# Redesigning a minibinder against bacterial ribosomal protein uS15

The target was bacterial small ribosomal subunit protein uS15, possibly a single domain of it. The binder was a 94-residue minibinder.

Target sequence: MYLDAAKKQEIFEKYGKSNTDTGSAEAQIALFSYRISHLTEHLKLNRKDYSTERALTTLVGKRRALLNYLKNRDIERYRAIVKALGLRK

Starting binder sequence: EEEPYKQLGFDLGEDNYGVVIISPDGEAILILSVKDKGGRRRLFRVFFDKNDKESLKEARKELKEKIKEAKEEDEDFEEVEIDIDEIFEEIEEN

A model of the two together, with the target as the first chain:
Amino acid sequence: MYLDAAKKQEIFEKYGKSNTDTGSAEAQIALFSYRISHLTEHLKLNRKDYSTERALTTLVGKRRALLNYLKNRDIERYRAIVKALGLRK
Amino acid sequence: EEEPYKQLGFDLGEDNYGVVIISPDGEAILILSVKDKGGRRRLFRVFFDKNDKESLKEARKELKEKIKEAKEEDEDFEEVEIDIDEIFEEIEEN
């Protein structure tokens, strides 16, 4: 619990405008990317957890929507967050 | 200092997409999210080890078979074009 809250705060400080700004596209994209990695680790150990698989694909879809939104609004911010998070393609 | 998960995104046209998530140890998952003409979303999933060429070959074959079966079973899905070979070529390059 505390590690998850601290990680969320770290992400918002790094990618947001302030440590309380949860509305920036970059902060949300980064948070989704962190959660996706966490759920992937769970699925490696529990391959038949279809509920987690669904949650993972939902997060991927939400991140994709935000990435497309950012790409259409400000291509330079899009390129920056893609590079910063190591998102290929 | 920890290596992050690598995440490769694939834009498959319209509202179709794929993602590959590769763990630092090479264990990976590929998920495709594909919308048929009826608007229903189908998920295709394969696990593989990026460091094992046989595992990659089997994952490519398994995914092709799953998509082929979906096309044979669902007329609304038959017209969906997915270039699986290109996806795996990109995975192997990264």
């Amino acid at each position: 619990m505390y590690l998850d809250a601290a990680k969320k705060q770290e992400i918002f400080e790094k990618y947001g405008k302030s440590n309380t700004d949860t509305g920036s596209a970059e902060a949300q994209i980064a948070l989704f990317s962190y959660r996706i990695s966490h759920l992937t680790e769970h699925l490696k150990l529990n391959r038949k957890d279809y509920s987690t698989e669904r949650a993972l694909t939902t997060l991927v879809g939400k991140r994709r929507a935000l990435l497309n939104y950012l790409k259409n609004r400000d291509i330079e911010r899009y390129r920056a967050i893609v590079k910063a998070l190591g998102l290929r393609k | 200092e920890e290596e992050p998960y690598k995440q490769l995104g694939f834009d498959l046209g319209e509202d179709n997409y794929g993602v590959v998530i590769i763990s630092p140890d090479g264990e990976a998952i590929l998920i495709l999210s594909v919308k048929d003409k009826g608007g229903r979303r189908r998920l295709f999933r394969v696990f593989f080890d990026k460091n094992d060429k046989e595992s990659l070959k089997e994952a490519r074959k398994e995914l092709k078979e799953k998509i082929k079966e979906a096309k044979e079973e669902d007329e609304d899905f038959e017209e969906v074009e997915i270039d699986i070979d290109e996806i795996f070529e990109e995975i192997e390059e990264n």

Every structure and every verdict on binding below came from computational prediction; nothing was tested at the bench.

The starting design laid its strands across a helical face of the target rich in lysine and arginine. Near the middle, the binder's Tyr17, Val19 and Ile21 covered the target's Val60, Ile36, Thr40 and Leu56. Around them, binder acids paired with target bases: Asp15 with Arg64, Asp25 and Glu27 with Lys44, and Glu90 with Lys89. At one edge, the binder's Gln7 and Gly9 ran backbone to backbone with the target's Arg88, and at another, Phe47 lay against the target's Arg47. This design was the first baseline, meaning the best design so far, and each step altered the baseline of its moment.

## Step 1: Y17V

Tyr17, on the binder's second strand, rested against the target's Val60, Gly61 and Arg64, and its side chain hydrogen-bonded to the backbone of Thr57. The mutation put valine there. Binding to the target after Y17V was predicted to be greatly reduced, and the baseline stayed as it was. The variant's placement was too uncertain to list new contacts. Valine has neither a ring nor a hydroxyl, so losing both probably explains the drop.

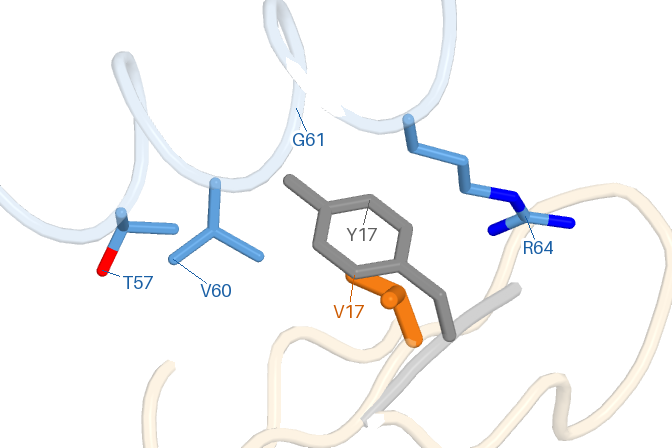
Y17V with the old side chain in gray, the new one in orange and the target's Thr57, Val60, Gly61 and Arg64 in blue. Throughout, dashed lines are the polar contacts of just the one model drawn; the discussion ignores those that don't recur across predictions.

## Step 2: V19H/I31S

Val19 sat against the target's Val60, and Ile31, on the third strand, against Thr57. Histidine and serine replaced them. Where V19H/I31S was made, the binder's predicted affinity slipped, and the pair was dropped. The model did not settle on a dependable arrangement for it. Both mutations put polar groups where greasy ones had been, which may be the cause, though the two cannot be separated.

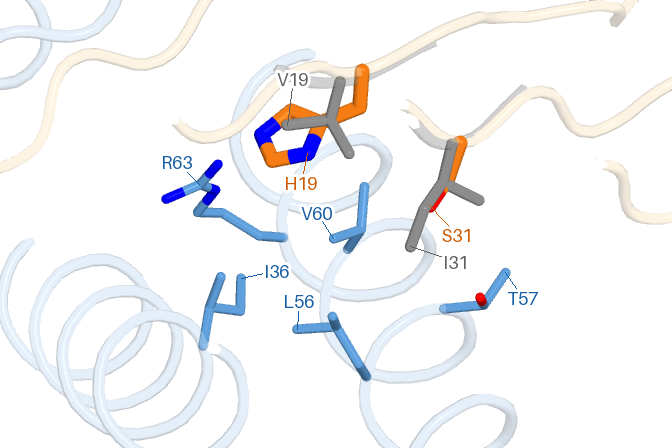
V19H and I31S near the target's Ile36, Leu56, Thr57, Val60 and Arg63.

## Step 3: N16F/D25L

Asn16 only came near the target's Arg64, while Asp25, in a loop, formed a salt bridge with Lys44. The step tried phenylalanine at the first and leucine at the second. Put simply, N16F/D25L was predicted to make the binder stick to the target much less tightly, so the baseline was kept. No reliable new contacts could be read. Leucine carries no charge and cannot pair with Lys44, a likely part of the loss; the share due to N16F is unknown.

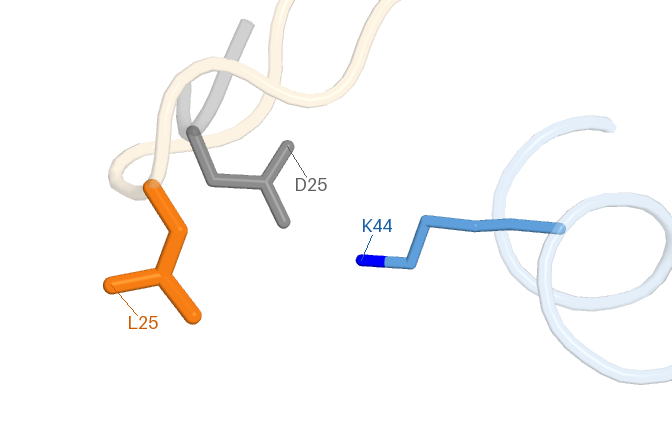
D25L beside the target's Lys44.

## Step 4: I29L

Ile29, on the third strand, made only marginal contact with the target's Thr40 and Leu43. The mutation swapped it for leucine, an isomer of the same size. Against the target, the I29L variant was predicted to perform better than the baseline, and it became the new one. Leu29 now rested on Thr40. Elsewhere, Gln7 gained Ile36 and Phe47 gained Lys44, while Tyr5 lost Thr40, Ile21 lost Leu56 and Arg45 lost its packing on Glu53. Leucine's different branching may have allowed the closer contact, but with gains and losses so mixed, the contacts explain the result only in part.

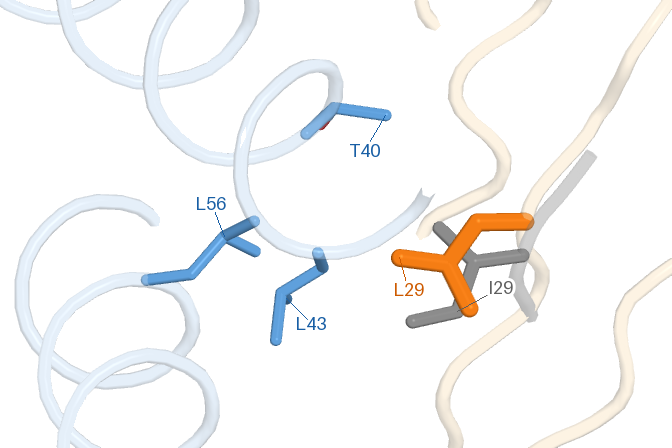
I29L near the target's Thr40, Leu43 and Leu56.

## Step 5: S23H

Ser23, on the second strand, hydrogen-bonded to the target's Lys44. Histidine took its place. Binding to the target after S23H was predicted to be reduced, and the mutation was not kept. His23 held no lasting contact with the target. Tyr5 also lost Glu41, and Gln7 lost both Ile36 and a backbone hydrogen bond with Gly86. The bulkier ring probably fitted poorly where a small hydroxyl had served.

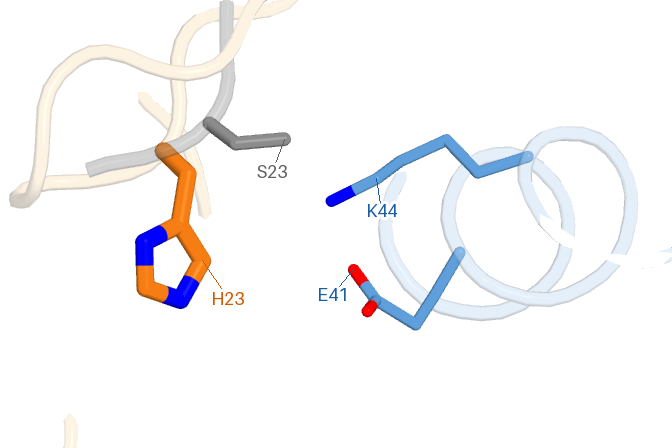
S23H near the target's Glu41 and Lys44.

## Step 6: L8E/D11Q

On the first strand, Leu8 lay along the target's Arg88, and Asp11 formed a salt bridge with Arg64. The mutations made them glutamate and glutamine. Where L8E/D11Q was made, the binder's affinity was predicted to slip, and the baseline did not change. The interface could not be modelled with confidence. A glutamate might have been expected to suit Arg88, so the loss of Asp11's charge opposite Arg64 is one plausible culprit, though the pair leaves this open.

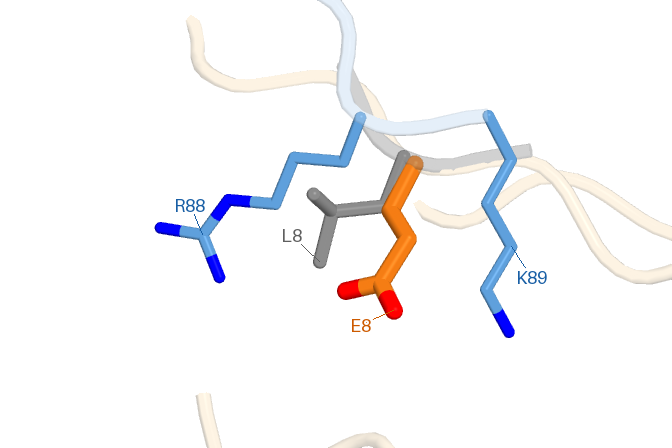
L8E near the target's Arg88 and Lys89.

## Step 7: I31V/F47I

Ile31 was in contact with the target's Thr57, and Phe47, on the fourth strand, covered Leu43, Lys44 and Arg47. Valine and isoleucine were substituted. Put simply, I31V/F47I was predicted to make the binder stick to the target far less tightly, and it was set aside. Its contacts could not be assigned. Both side chains shrank and position 47 lost its aromatic ring, so lost coverage is the likely reason.

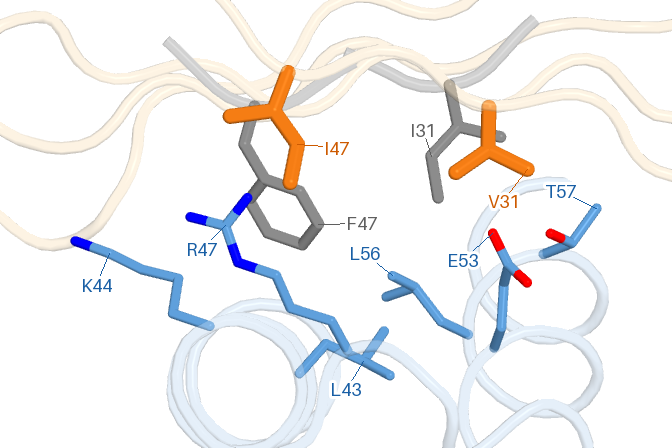
I31V and F47I near the target's Leu43, Lys44, Arg47, Glu53, Leu56 and Thr57.

## Step 8: L8A/F47Q

The same Leu8, against the target's Arg88, was cut back to alanine, and the same Phe47, over Leu43, Lys44 and Arg47, became glutamine. Against the target, the L8A/F47Q variant was predicted to perform far worse than the baseline, which carried on unchanged. Once more the predicted pose was too doubtful to interpret. Less greasy surface at two places probably hurt, without showing which mattered more.

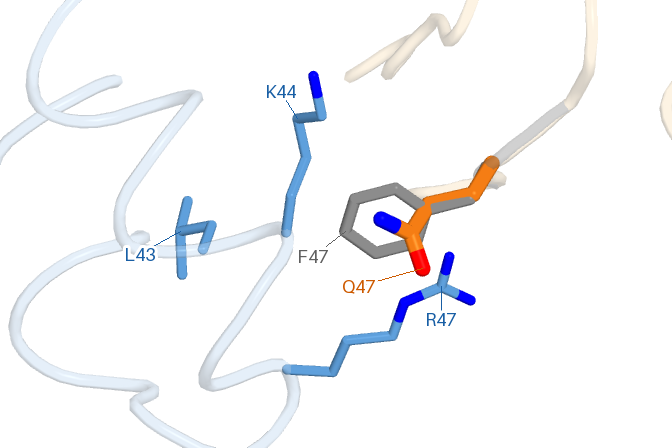
F47Q, laid onto the earlier design's pose, near the target's Leu43, Lys44 and Arg47.

## Step 9: V20T/N94Q

Val20 had no lasting contact with the target, while Asn94, at the binder's end, hydrogen-bonded to Arg88. Threonine and glutamine went in. Binding to the target after V20T/N94Q was predicted to be about unchanged, and the baseline was retained. Thr20 still touched nothing steadily. Gln94 kept the hydrogen bond and also lay against Arg88, while Gln7 lost its backbone bond with Gly86. Glutamine has the same amide as asparagine, which fits the small effect.

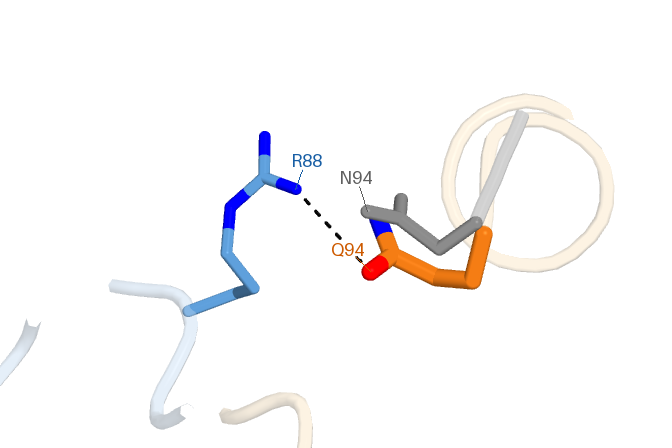
N94Q beside the target's Arg88.

## Step 10: L43P/F47W

Leu43, on the fourth strand, rested on the target's Glu53 and Thr57; Phe47 still covered Leu43, Lys44 and Arg47. Proline and tryptophan replaced them. Where L43P/F47W was made, the binder's predicted affinity climbed sharply, and the pair joined the baseline. Trp47 kept all of Phe47's contacts and added Thr40, whereas Pro43 came only near Thr57. Tyr5 regained Thr40 but lost its hydrogen bond to Glu41, and Asp11 lost its salt bridge with Arg64. Tryptophan's larger aromatic surface is the likelier source of the gain, though the pair was never split.

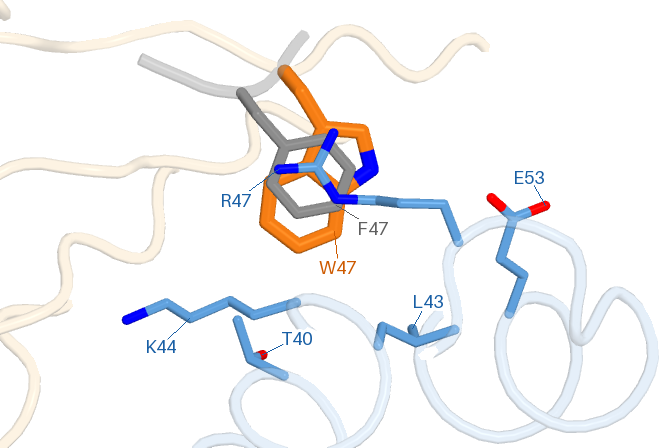
F47W near the target's Thr40, Leu43, Lys44, Arg47 and Glu53.

## Step 11: Q7H/G9A

Gln7 touched the target's Ile36 and hydrogen-bonded to Ser37, Arg63 and the backbone of Ser33. Gly9 merely neared Arg88. The mutations were to histidine and alanine. Put simply, Q7H/G9A was predicted to make the binder stick to the target more tightly, and it was carried forward. His7 lay against Ser33, Ile36 and Leu87 and kept its bonds to Ser37 and Arg63, while Ala9 formed a backbone hydrogen bond with Arg88. Histidine's ring can both pack and hydrogen-bond, which may have helped; the shares of the two mutations are unknown.

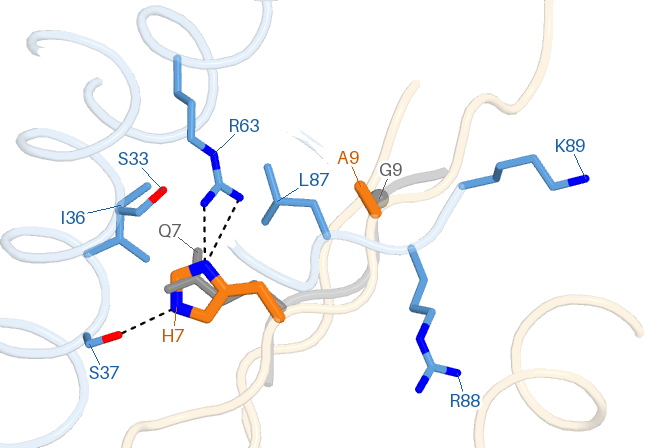
Q7H and G9A near the target's Ser33, Ile36, Ser37, Arg63, Leu87, Arg88 and Lys89.

## Step 12: L8F/L29I

Leu8 rested on the target's Arg88, and Leu29 now only approached Thr40 and Leu56. The step made them phenylalanine and isoleucine, the latter restoring the original residue. Against the target, the L8F/L29I variant was predicted to perform on par with the baseline, which was left alone. Phe8 still packed against Arg88, and Ile29 sat as loosely as Leu29 had. Both swaps exchanged one greasy side chain for another, consistent with little change.

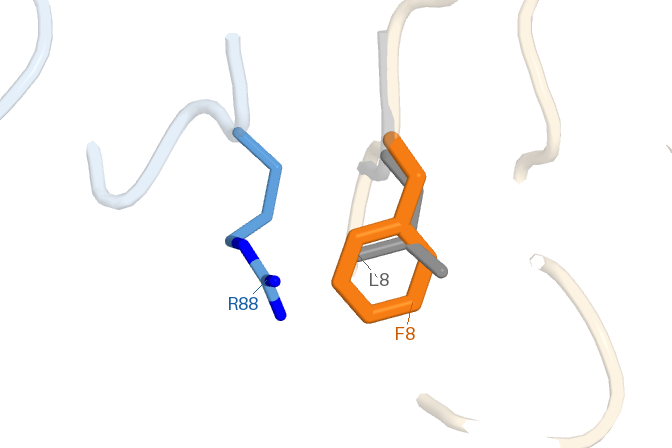
L8F beside the target's Arg88.

## Step 13: L8R/F10N

Leu8 again faced the target's Arg88, and Phe10 lay at the margin near Lys89. Arginine and asparagine were tried. Binding to the target after L8R/F10N was predicted to be greatly reduced, and the baseline held. The whole binder shifted, and neither new residue kept a steady contact. His7 gained Val60 but lost Ser33 and its hydrogen bond to Ser37. Repulsion between Arg8 and Arg88 may have contributed.

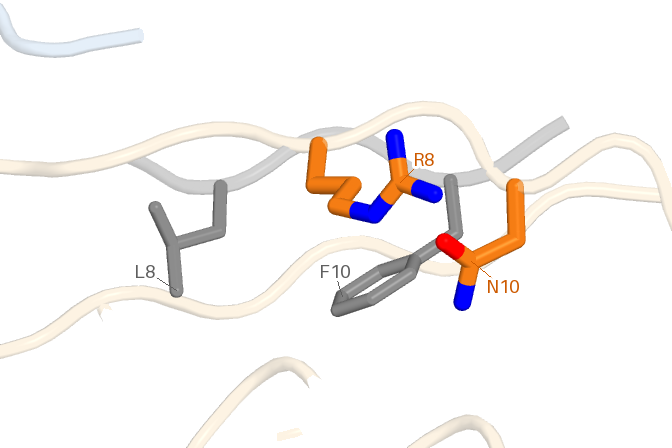
L8R and F10N, with the old binder laid onto the new pose and no target residue close enough to draw.

## Step 14: I21T/I31L

Ile21, on the second strand, covered the target's Ile36 and Thr40, and Ile31 rested on Leu56. Threonine and leucine replaced them. Where I21T/I31L was made, the binder's predicted affinity slipped badly, and the baseline was kept. Thr21 hydrogen-bonded to Thr40 but gave up Ile36, and Trp47 lost Thr40. Leu31 actually reached more, touching Glu53, Leu56 and Thr57. The smaller, more polar threonine is a plausible cause, but several new contacts elsewhere leave the size of the drop unexplained.

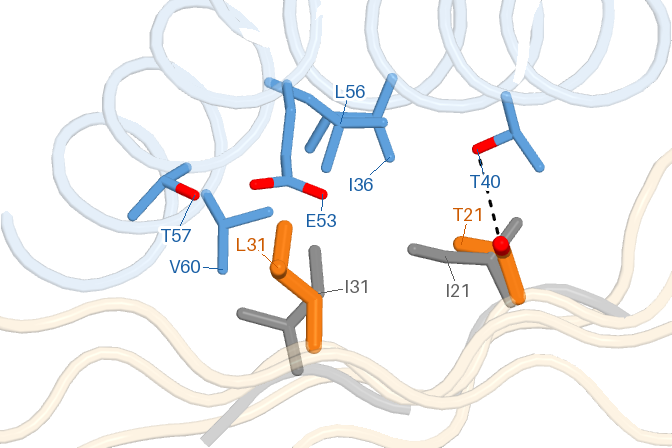
I21T and I31L near the target's Ile36, Thr40, Glu53, Leu56, Thr57 and Val60.

## Step 15: Y5E/N94T

Tyr5, in a loop, lay over the target's Ser37, Thr40 and Glu41, and Asn94 hydrogen-bonded to Arg88. Glutamate and threonine were introduced. Put simply, Y5E/N94T was predicted to make the binder stick to the target less tightly, and it was not adopted. Glu5 hydrogen-bonded to Ser37 but lost Thr40 and sat near Glu41, while Thr94 held nothing steadily. Like charges at Glu5 and Glu41 probably counted against the pair.

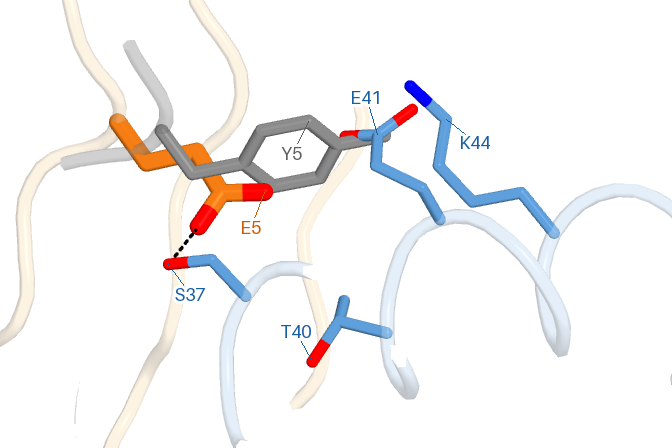
Y5E near the target's Ser37, Thr40, Glu41 and Lys44.

## Step 16: D15Q/Y17I

Asp15 formed a salt bridge with the target's Arg64, and Tyr17 covered Val60, Gly61 and Arg64. Glutamine and isoleucine were substituted. Against the target, the D15Q/Y17I variant was predicted to perform far worse than the baseline, which stood. No trustworthy set of contacts emerged. The pair removed a charge and an aromatic ring facing the same arginine, a likely reason for the loss.

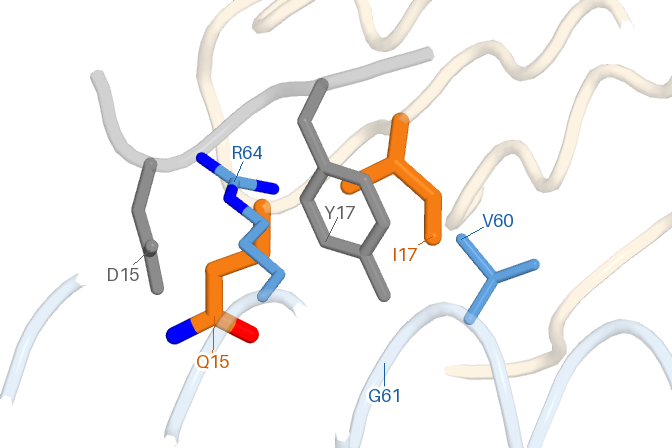
D15Q and Y17I near the target's Val60, Gly61 and Arg64.

## The overall best design

The best design was the one from step 11, carrying Q7H, G9A, I29L, L43P and F47W. It was predicted to bind far better than the start, with a confidently modelled interface.

Final binder sequence: EEEPYKHLAFDLGEDNYGVVIISPDGEALLILSVKDKGGRRRPFRVWFDKNDKESLKEARKELKEKIKEAKEEDEDFEEVEIDIDEIFEEIEEN

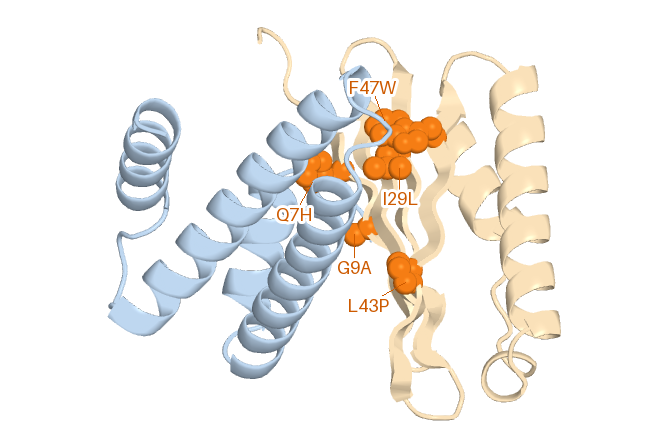
The whole final complex, with the target in pale blue, the binder in pale orange and the side chains that differ from the start as orange spheres.

## What this target wants from a binder

The predictions favor an aromatic residue at two binder positions. Tyr17 belongs over Val60, Gly61 and Arg64: valine alone cost a great deal, and isoleucine did no better in a pair. At position 47, a large ring over Leu43, Lys44 and Arg47 is favored, with tryptophan ahead of phenylalanine and both isoleucine and glutamine poor, although each was tried alongside another mutation.

Between them, greasy side chains are favored at 19, 21 and 31, facing Val60, Ile36, Thr40 and Leu56; every change there came in a losing pair, so the evidence is suggestive. Position 8, against Arg88, appears to accept leucine or phenylalanine, while alanine, glutamate and arginine all appeared in weaker designs. Position 29 matters less clearly, since leucine helped once but its reversal later cost nothing noticeable.

Around this core, the target's bases call for acids: Asp15 toward Arg64 and Asp25 toward Lys44. Small Ser23 suits Lys44 better than histidine does. His7 is favored beside Ser33, Ser37 and Arg63, tested only together with Ala9. An amide at position 94 serves Arg88, and Tyr5 looks preferable to an acid near Glu41. Best avoided are lost rings at 17 and 47, neutral replacements for the paired acids, and positive charge facing Arg88.